A histidine one residue short of the C terminus was the most distinctive feature of the site on bacterial arsenate reductase. It belonged to a short tail that, together with the N terminus and parts of two helices, formed the surface facing a nanobody. All structures and outcomes described here were predicted by computation, and none was checked by experiment.

Target sequence: MSVTIYHNPRCSKSRAALQLLKENGIECEVVEYLKSPPSAERLDAIIRLLGMEPRALMRKNEAPYKTENLADQSLSREQLIAAMIKNPVLIERPIVFTETGATLGRPPENVLQTPGLHD

Starting nanobody, numbered sequentially along the chain: EVQLLESGGGLVQPGGSLRLSCAASGFTLNEYLVSWVRQAPGKGPEWVSGIASGTDKTYYAASVKGRFTISRDNSKNTLYLQMNSLRAEDTAVYYCARLRRRLSEKLKDPRGQGTLVTVSS

Structure prediction before any mutation:
């Protein structure tokens, strides 16, 4: 089982979540999703593990949310996910996930709830 | 064999207090981040609180912060949860769990029965 964090080094909550995992001896793969965005299939799986709708994961104050009209309720799940792949700044962070679960680290200590981190 | 044994649950009125215990065997609590997790009827598990390895640093879910206090007695290899100002929404079976330290670890989850806390007037 692997642990991955979708990380933005410029985000204080993302840094705090990573530090929390390191301080407690959790080995995890750090992915800077702004440089290496996931595939659509991967992001869809993560959103399902989060138990969220795709729009709930979006940072709605980012320009692409408005310029691509992402508030439009007629947009499909596929279209919303594609928009986040095209504009990774839309993706809320940090996200910590395993094969069985995912959490959004807001606040950072929420990452301790990620399924698979505890025995 | 790793084992965790929860106790101290019971029926309590709103505003009351309980102290839960988790006796660990087969590993040293202080070597892991250890947590309390609860599961209310019909809901998924909810992480409640954790205490870091080797230190007294503690973490709390927003829903319990200020009301619950996690602690550890290393001489007894026992984890505690002091629950104050209990509310009906705290009703759940409470389990202790340890944080995995390695990606390659293949241990089965050590699971106790949990201890039932019921908050009802």
């Amino acid at each position: 089982m692997s642990v991955t964090i979708y990380h933005n080094p410029r985000c204080s909550k993302s840094r705090a979540a990573l530090q929390l995992l390191k301080e407690n001896g959790i080995e995890c793969e750090v992915v800077e999703y702004l440089k290496s965005p996931p595939s659509a299939e991967r992001l869809d799986a993560i959103i399902r593990l989060l138990g969220m709708e795709p729009r709930a994961l979006m940072r709605k104050n980012e320009a692409p949310y408005k310029t691509e009209n992402l508030a439009d309720q007629s947009l499909s799940r596929e279209q919303l996910i594609a928009a986040m792949i095209k504009n990774p700044v839309l993706i809320e962070r940090p996200i910590v996930f395993t094969e069985t679960g995912a959490t959004l680290g807001r606040p950072p200590e929420n990452v301790l709830q990620t399924p698979g981190l505890h025995d | 064999e790793v084992q965790l044994l929860e106790s101290g649950g019971g029926l309590v009125q709103p505003g009351g207090s309980l102290r839960l215990s988790c006796a660990a065997s087969g590993f040293t609590l202080n070597e892991y981040l250890v947590s309390w997790v609860r599961q209310a009827p019909g809901k998924g598990p909810e992480w409640v609180s954790g205490i870091a390895s080797g230190t007294d640093k503690t973490y709390y879910a927003a829903s319990v912060k200020g009301r619950f206090t996690i602690s550890r007695d290393n001489s007894k290899n026992t984890l505690y949860l002091q629950m104050n100002s209990l509310r009906a929404e705290d009703t759940a079976v409470y389990y202790c769990a340890r944080l995995r330290r390695r990606l390659s670890e293949k241990l089965k989850d050590p699971r106790g029965q949990g201890t039932l806390v019921t908050v009802s007037s």

In the starting complex, the target's H118 lay among the binder's S35, A97, L99 and R100, while the binder's L33, W47 and Y59 met the target's L112. Each candidate carried one or more swaps and was compared with the incumbent, the best design up to that point.

The first candidate, R100M in CDR3, had weaker predicted binding than the start. The arginine had hydrogen-bonded to the backbone of the target's G116, paired its own backbone with L117, and lain against H118 and D119. Methionine cannot donate a side-chain hydrogen bond, which may explain why no reliable complex emerged.

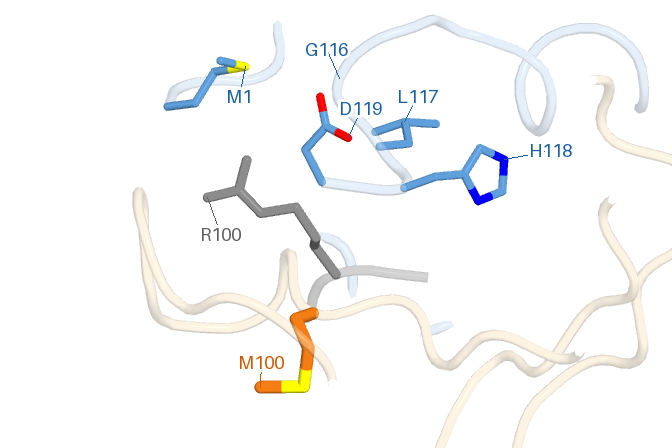
R100M, with the old side chain gray, the new one orange, and target residues including G116, L117, H118 and D119 blue. The close-ups each come from a single predicted structure, whose polar contacts are dashed; some don't hold up in repeat predictions, and the text doesn't count them.

R98Y, in the same loop, also weakened predicted binding. R98 had formed a backbone hydrogen bond and a salt bridge with the target's D119. The candidate's placement was uncertain, but losing a positive charge beside this acidic terminus was a plausible cause.

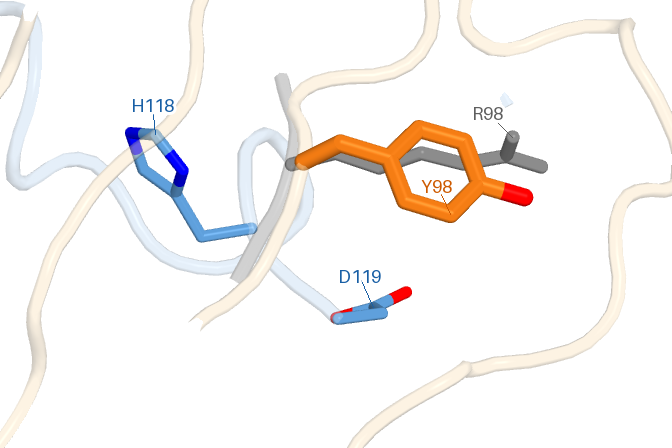
R98Y beside the target's H118 and D119.

Combining R98E with L99M gave weaker predicted binding as well. Glutamate would be expected to repel the target's D119, and methionine replaced a leucine fitted against the target's I26, L117 and H118. No dependable structure resulted, and the two effects could not be separated.

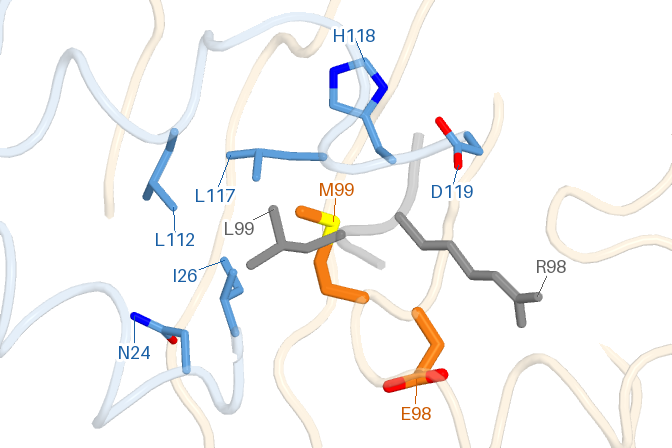
R98E and L99M with the target's I26, L117, H118 and D119.

With L99N, R100N and L103Y together, predicted binding was again weaker. L103 had rested on the target's M1, S2 and V3, so these CDR3 swaps altered residues facing both termini. The binding geometry was unresolved, although short, polar asparagines seemed poor substitutes for leucine's nonpolar surface and arginine's reach.

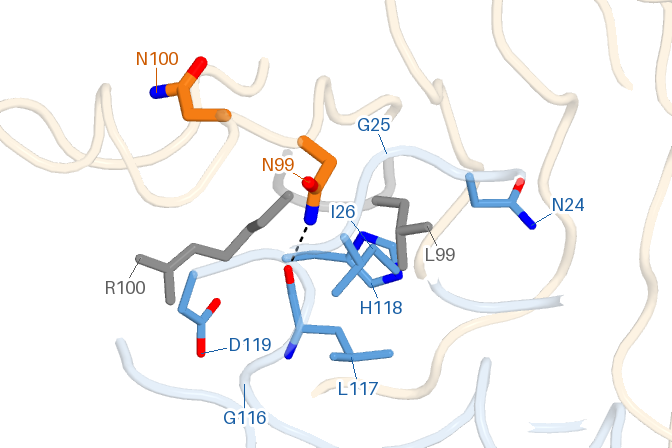
L99N and R100N near the target's I26, G116, L117 and H118.

The candidate bearing S53R, L99F and L107R was predicted to bind far more strongly and became the incumbent. In CDR2, serine had only grazed the target's N24, whereas R53 lay against it, hydrogen-bonded to it through the main chain, and also bonded to the backbone of E23. F99 added the target's L112 to leucine's contacts, and position 107 remained marginal to the target's D119. Elsewhere, the binder's Y59 gained a hydrogen bond to N24, and its V37 replaced S35 in packing against H118. This comparison alone could not apportion the gain.

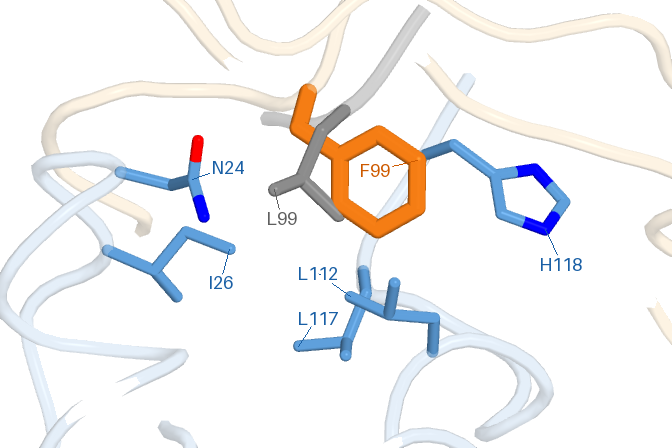
L99F among the target's I26, L112, L117 and H118.

Adding L33Y and R107S to that incumbent made predicted binding much weaker. In CDR1, L33 had touched only the target's N24, while tyrosine also reached H118 and L112, hydrogen-bonding to the latter's backbone. However, the binder's V37 and W47 lost their packing on H118, W47 also left L112, and S107 made no lasting contact. The larger ring may have gained its contacts by displacing the framework.

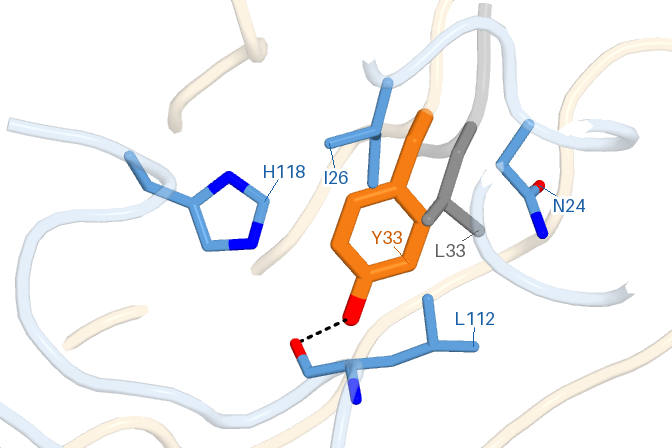
L33Y with the target's N24, I26, L112 and H118.

R98N with R101K likewise produced far weaker predicted binding. In this incumbent, R98 only skimmed the target's H118 and D119, and R101 shared a backbone hydrogen bond with the target's E27, which lysine could in principle retain. The candidate could not be placed reliably, and those contacts did not explain so large a loss.

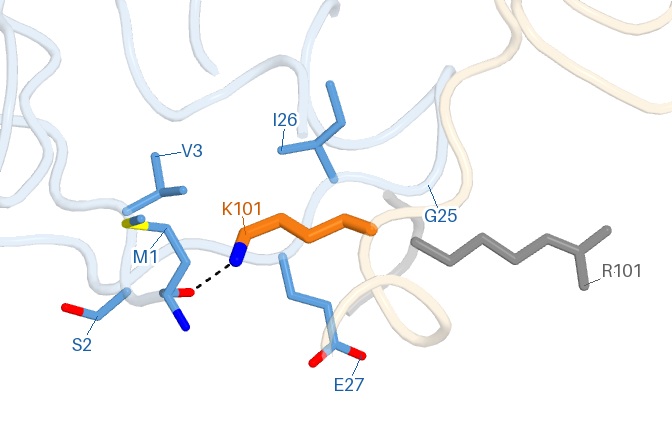
R101K near the target's G25, I26 and E27.

Predicted binding was essentially unchanged by R102S, which was not retained. The CDR3 arginine had packed against the target's E27 and formed a salt bridge with it, while serine scarcely reached it. That ion pair apparently contributed little, as is common on protein surfaces.

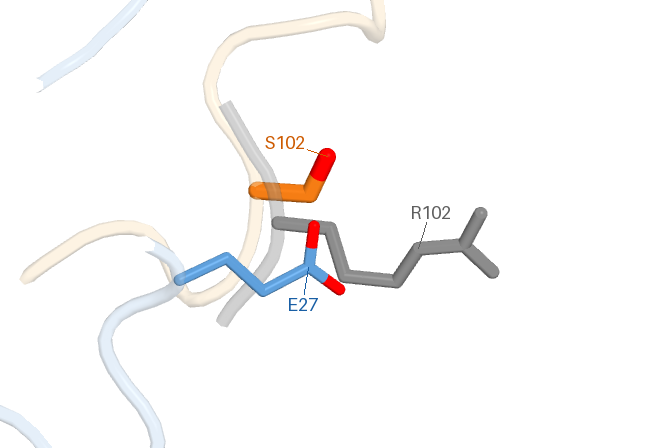
R102S opposite the target's E27.

The reversion F99L strengthened predicted binding and was carried forward. Leucine kept the target's I26, L117 and H118 as neighbours and exchanged L112 for N24. The binder's S35, R98 and L103 gained packing on H118, D119 and I26 respectively, although V37 left H118 and Y59 lost its hydrogen bond to N24. The smaller side chain probably let its neighbours settle better. Only R53 and R107 now distinguished the incumbent from the start, and the contacts suggested that R53 mattered more.

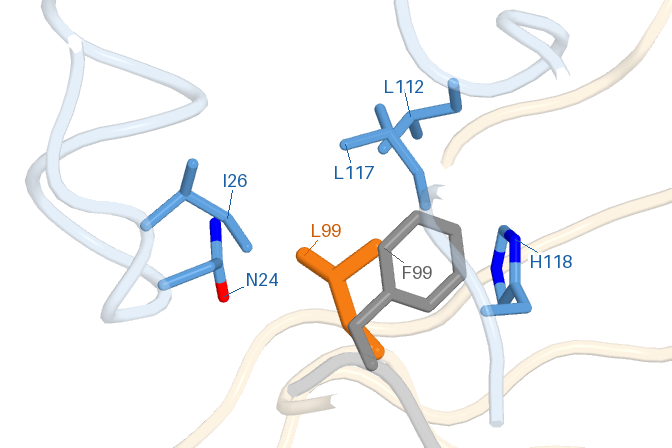
F99L among the target's N24, I26, L112, L117 and H118.

A candidate combining L33H, R53K and L99T had much weaker predicted binding. Two leucines that had covered the target's N24, I26, L112, L117 and H118 became more polar, and the arginine bonded to the target's E23 lost its guanidinium group. Any of these changes might account for the absence of a credible complex.

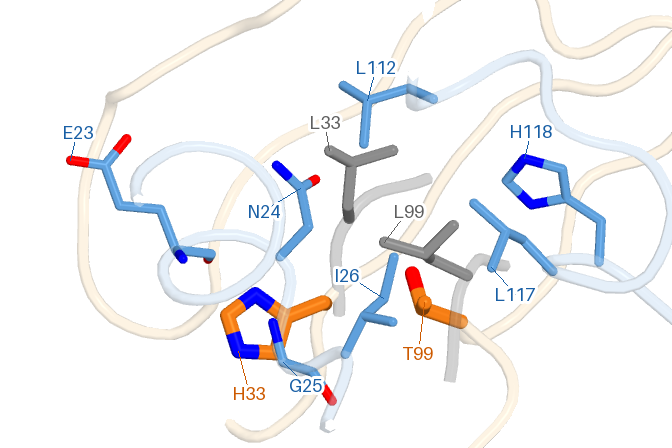
L33H and L99T facing the target's N24, I26, L112 and H118.

In CDR2, A52Q led to weaker predicted binding. Alanine had hardly met the target's N24, whereas glutamine hydrogen-bonded to it. The contacts thus offered no explanation, though fitting and desolvating a longer polar side chain may have cost more than the bond returned.

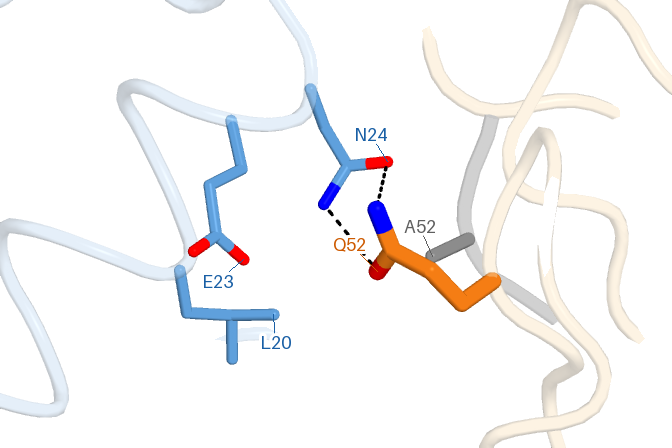
A52Q beside the target's L20, E23 and N24.

Predicted binding became far weaker with Y59A, also in CDR2. The tyrosine had spanned the target's L20, E109 and L112, bridging both helices, and without it the nanobody had no well-defined position. A methyl group presumably could not cover this largely nonpolar patch.

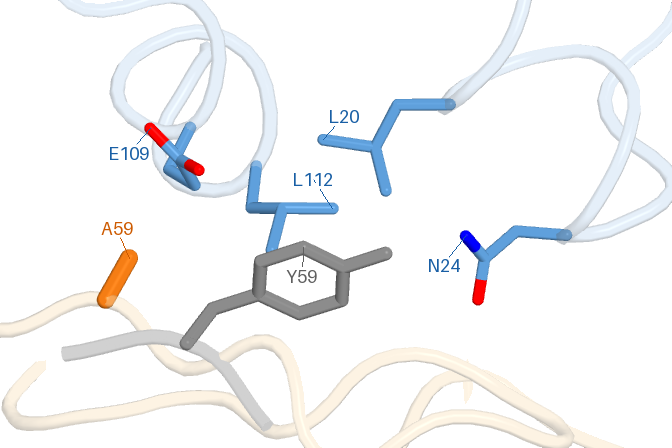
Y59A with the target's L20, N24, E109 and L112.

The charge reversal R101E weakened predicted binding. R101 had no persistent partner in this incumbent, and glutamate merely brushed the target's G25. The binder's L103 gained contact with the target's L117, but R98 lost its backbone hydrogen bond, packing and salt bridge to the target's D119, suggesting an indirect effect through the arrangement of CDR3.

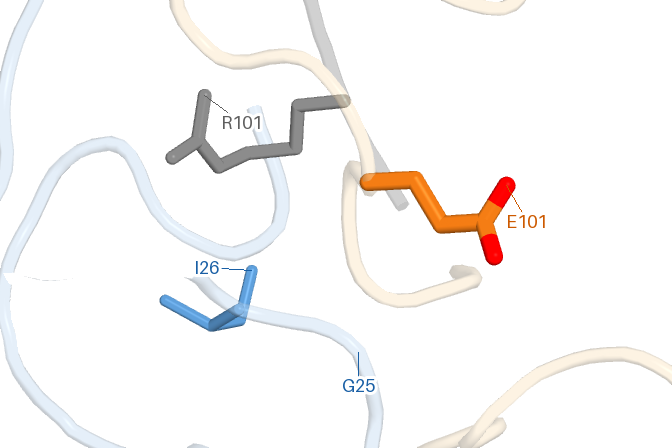
R101E near the target's G25 and I26, with the old binder superimposed on the new pose.

A neutral swap at the same position, R101N, also gave weaker predicted binding. Asparagine lightly touched the target's N24, G25 and I26, and the binder's R102 gained a salt bridge to E27, yet R98 again lost its hold on D119. Removal of the arginine therefore seemed a better explanation for both results than the arrival of a negative charge.

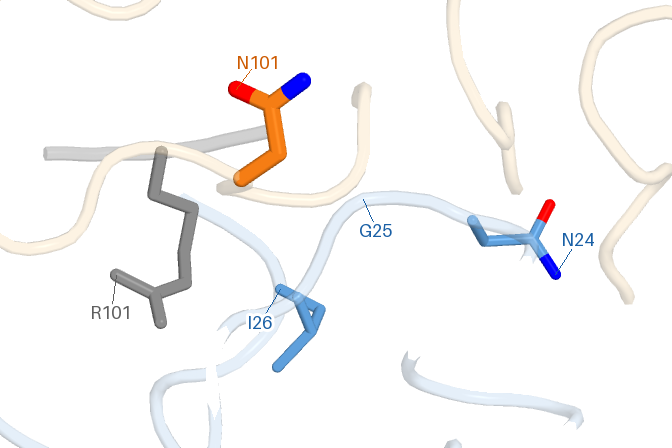
R101N near the target's N24, G25 and I26, with the old binder overlaid on the new pose.

When L33Y, R101L and D109N were combined, predicted binding was far weaker. D109N removed a like charge near the target's D119, but the candidate also enlarged the residue facing the target's N24 and L112 and gave up R101. Both latter changes echoed earlier losses, although no trustworthy structure was available to assign the cause.

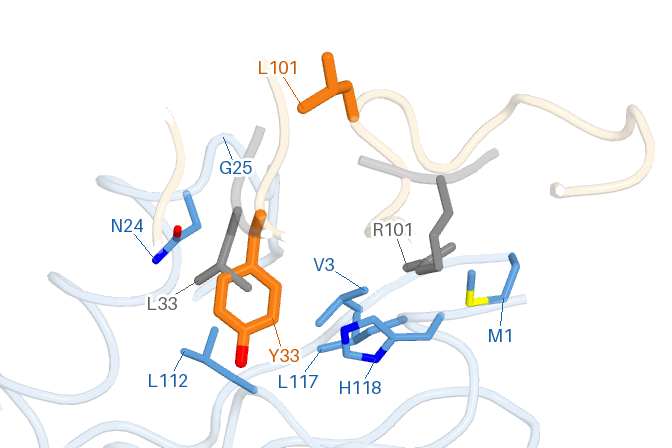
L33Y and R101L with the target's N24, G25, L112 and H118.

Pairing L103F with D109G in CDR3 yielded stronger predicted binding and a new incumbent. L103 had contacted the target's M1 and I26, and phenylalanine extended this to V3 and L117. Glycine barely met the target's D119, but removed the carboxylate that had pressed against it. Fuller hydrophobic packing and reduced repulsion were both plausible contributors, and neither was tested alone.

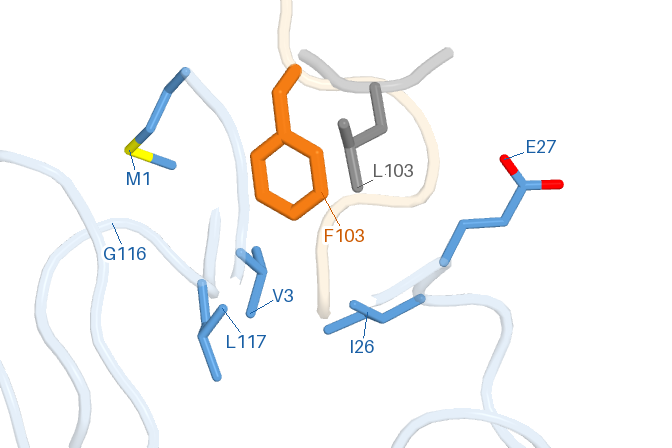
L103F among the target's M1, V3, I26 and L117.

Against this incumbent, L33W with R100T was predicted to bind much more weakly. Tryptophan may have crowded the target's N24 and L112, where leucine had fitted, while threonine was probably too short to reproduce arginine's contacts from G116 to D119. No convincing arrangement was obtained.

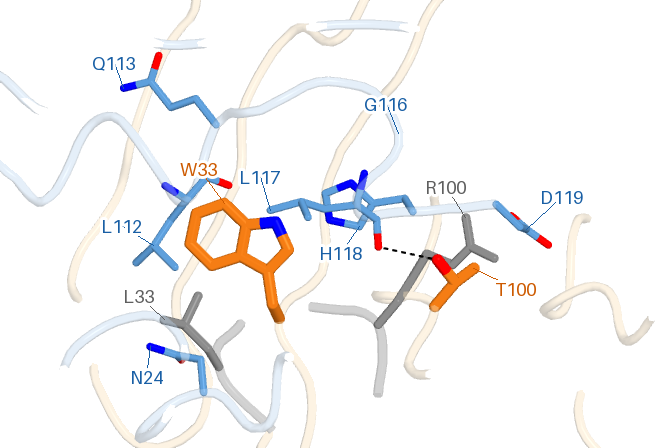
L33W and R100T with the target's N24, L112 and G116 through D119.

Much weaker predicted binding also followed L33H with Y59V. The original residues had jointly covered the target's L20, N24, E109 and L112, and the candidate lacked a reliable binding mode. Loss of the tyrosine ring was consistent with the alanine result, though histidine may have contributed.

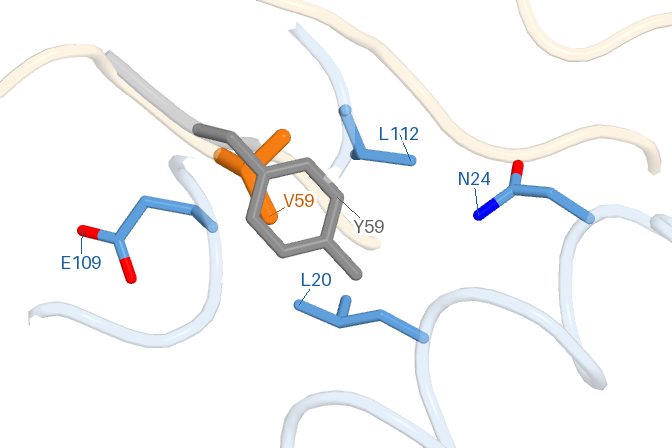
Y59V facing the target's L20, N24, E109 and L112.

K108S left predicted binding about the same, and the incumbent stood. Neither lysine nor serine at this CDR3 position held a steady contact with the target, which fitted the lack of effect.

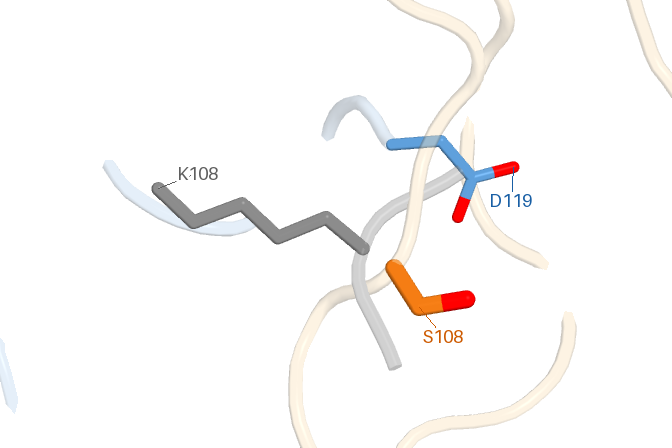
K108S shown with the target's D119.

The best design overall therefore carried S53R, L103F, L107R and D109G. Its predicted binding was far stronger than that of the start, and its interface was modelled with confidence.

Its sequence was: EVQLLESGGGLVQPGGSLRLSCAASGFTLNEYLVSWVRQAPGKGPEWVSGIARGTDKTYYAASVKGRFTISRDNSKNTLYLQMNSLRAEDTAVYYCARLRRRFSEKRKGPRGQGTLVTVSS

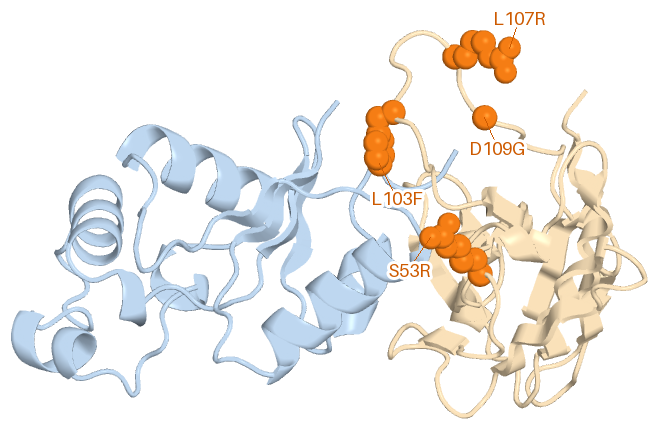
The whole final complex, with the target pale blue, the binder pale orange, and side chains that differ from the start as orange spheres.

Taken together, the predictions favored a binder that held the target's tail while covering the adjacent nonpolar surface. Along the tail, this meant small binder residues, S35 and A97, beside H118, leucine in preference to phenylalanine at 99, and arginines at 98 and 100 for the acidic terminus and nearby backbone. Across the helices, it meant the aromatic Y59, supported by W47 and L33, and probably an arginine at 53 to engage the target's E23 and N24. Phenylalanine at 103, facing the target's N terminus, and glycine in place of aspartate at 109 were favored as a pair.

The predictions disfavored truncating Y59, lengthening A52 to glutamine, and replacing R98, R100 or R101, even though R101 lacked a steady contact in the best design. Aromatic or polar replacements for L33 appeared only in candidates with much weaker predicted binding, though always alongside other swaps, whereas positions 102 and 108 each tolerated serine.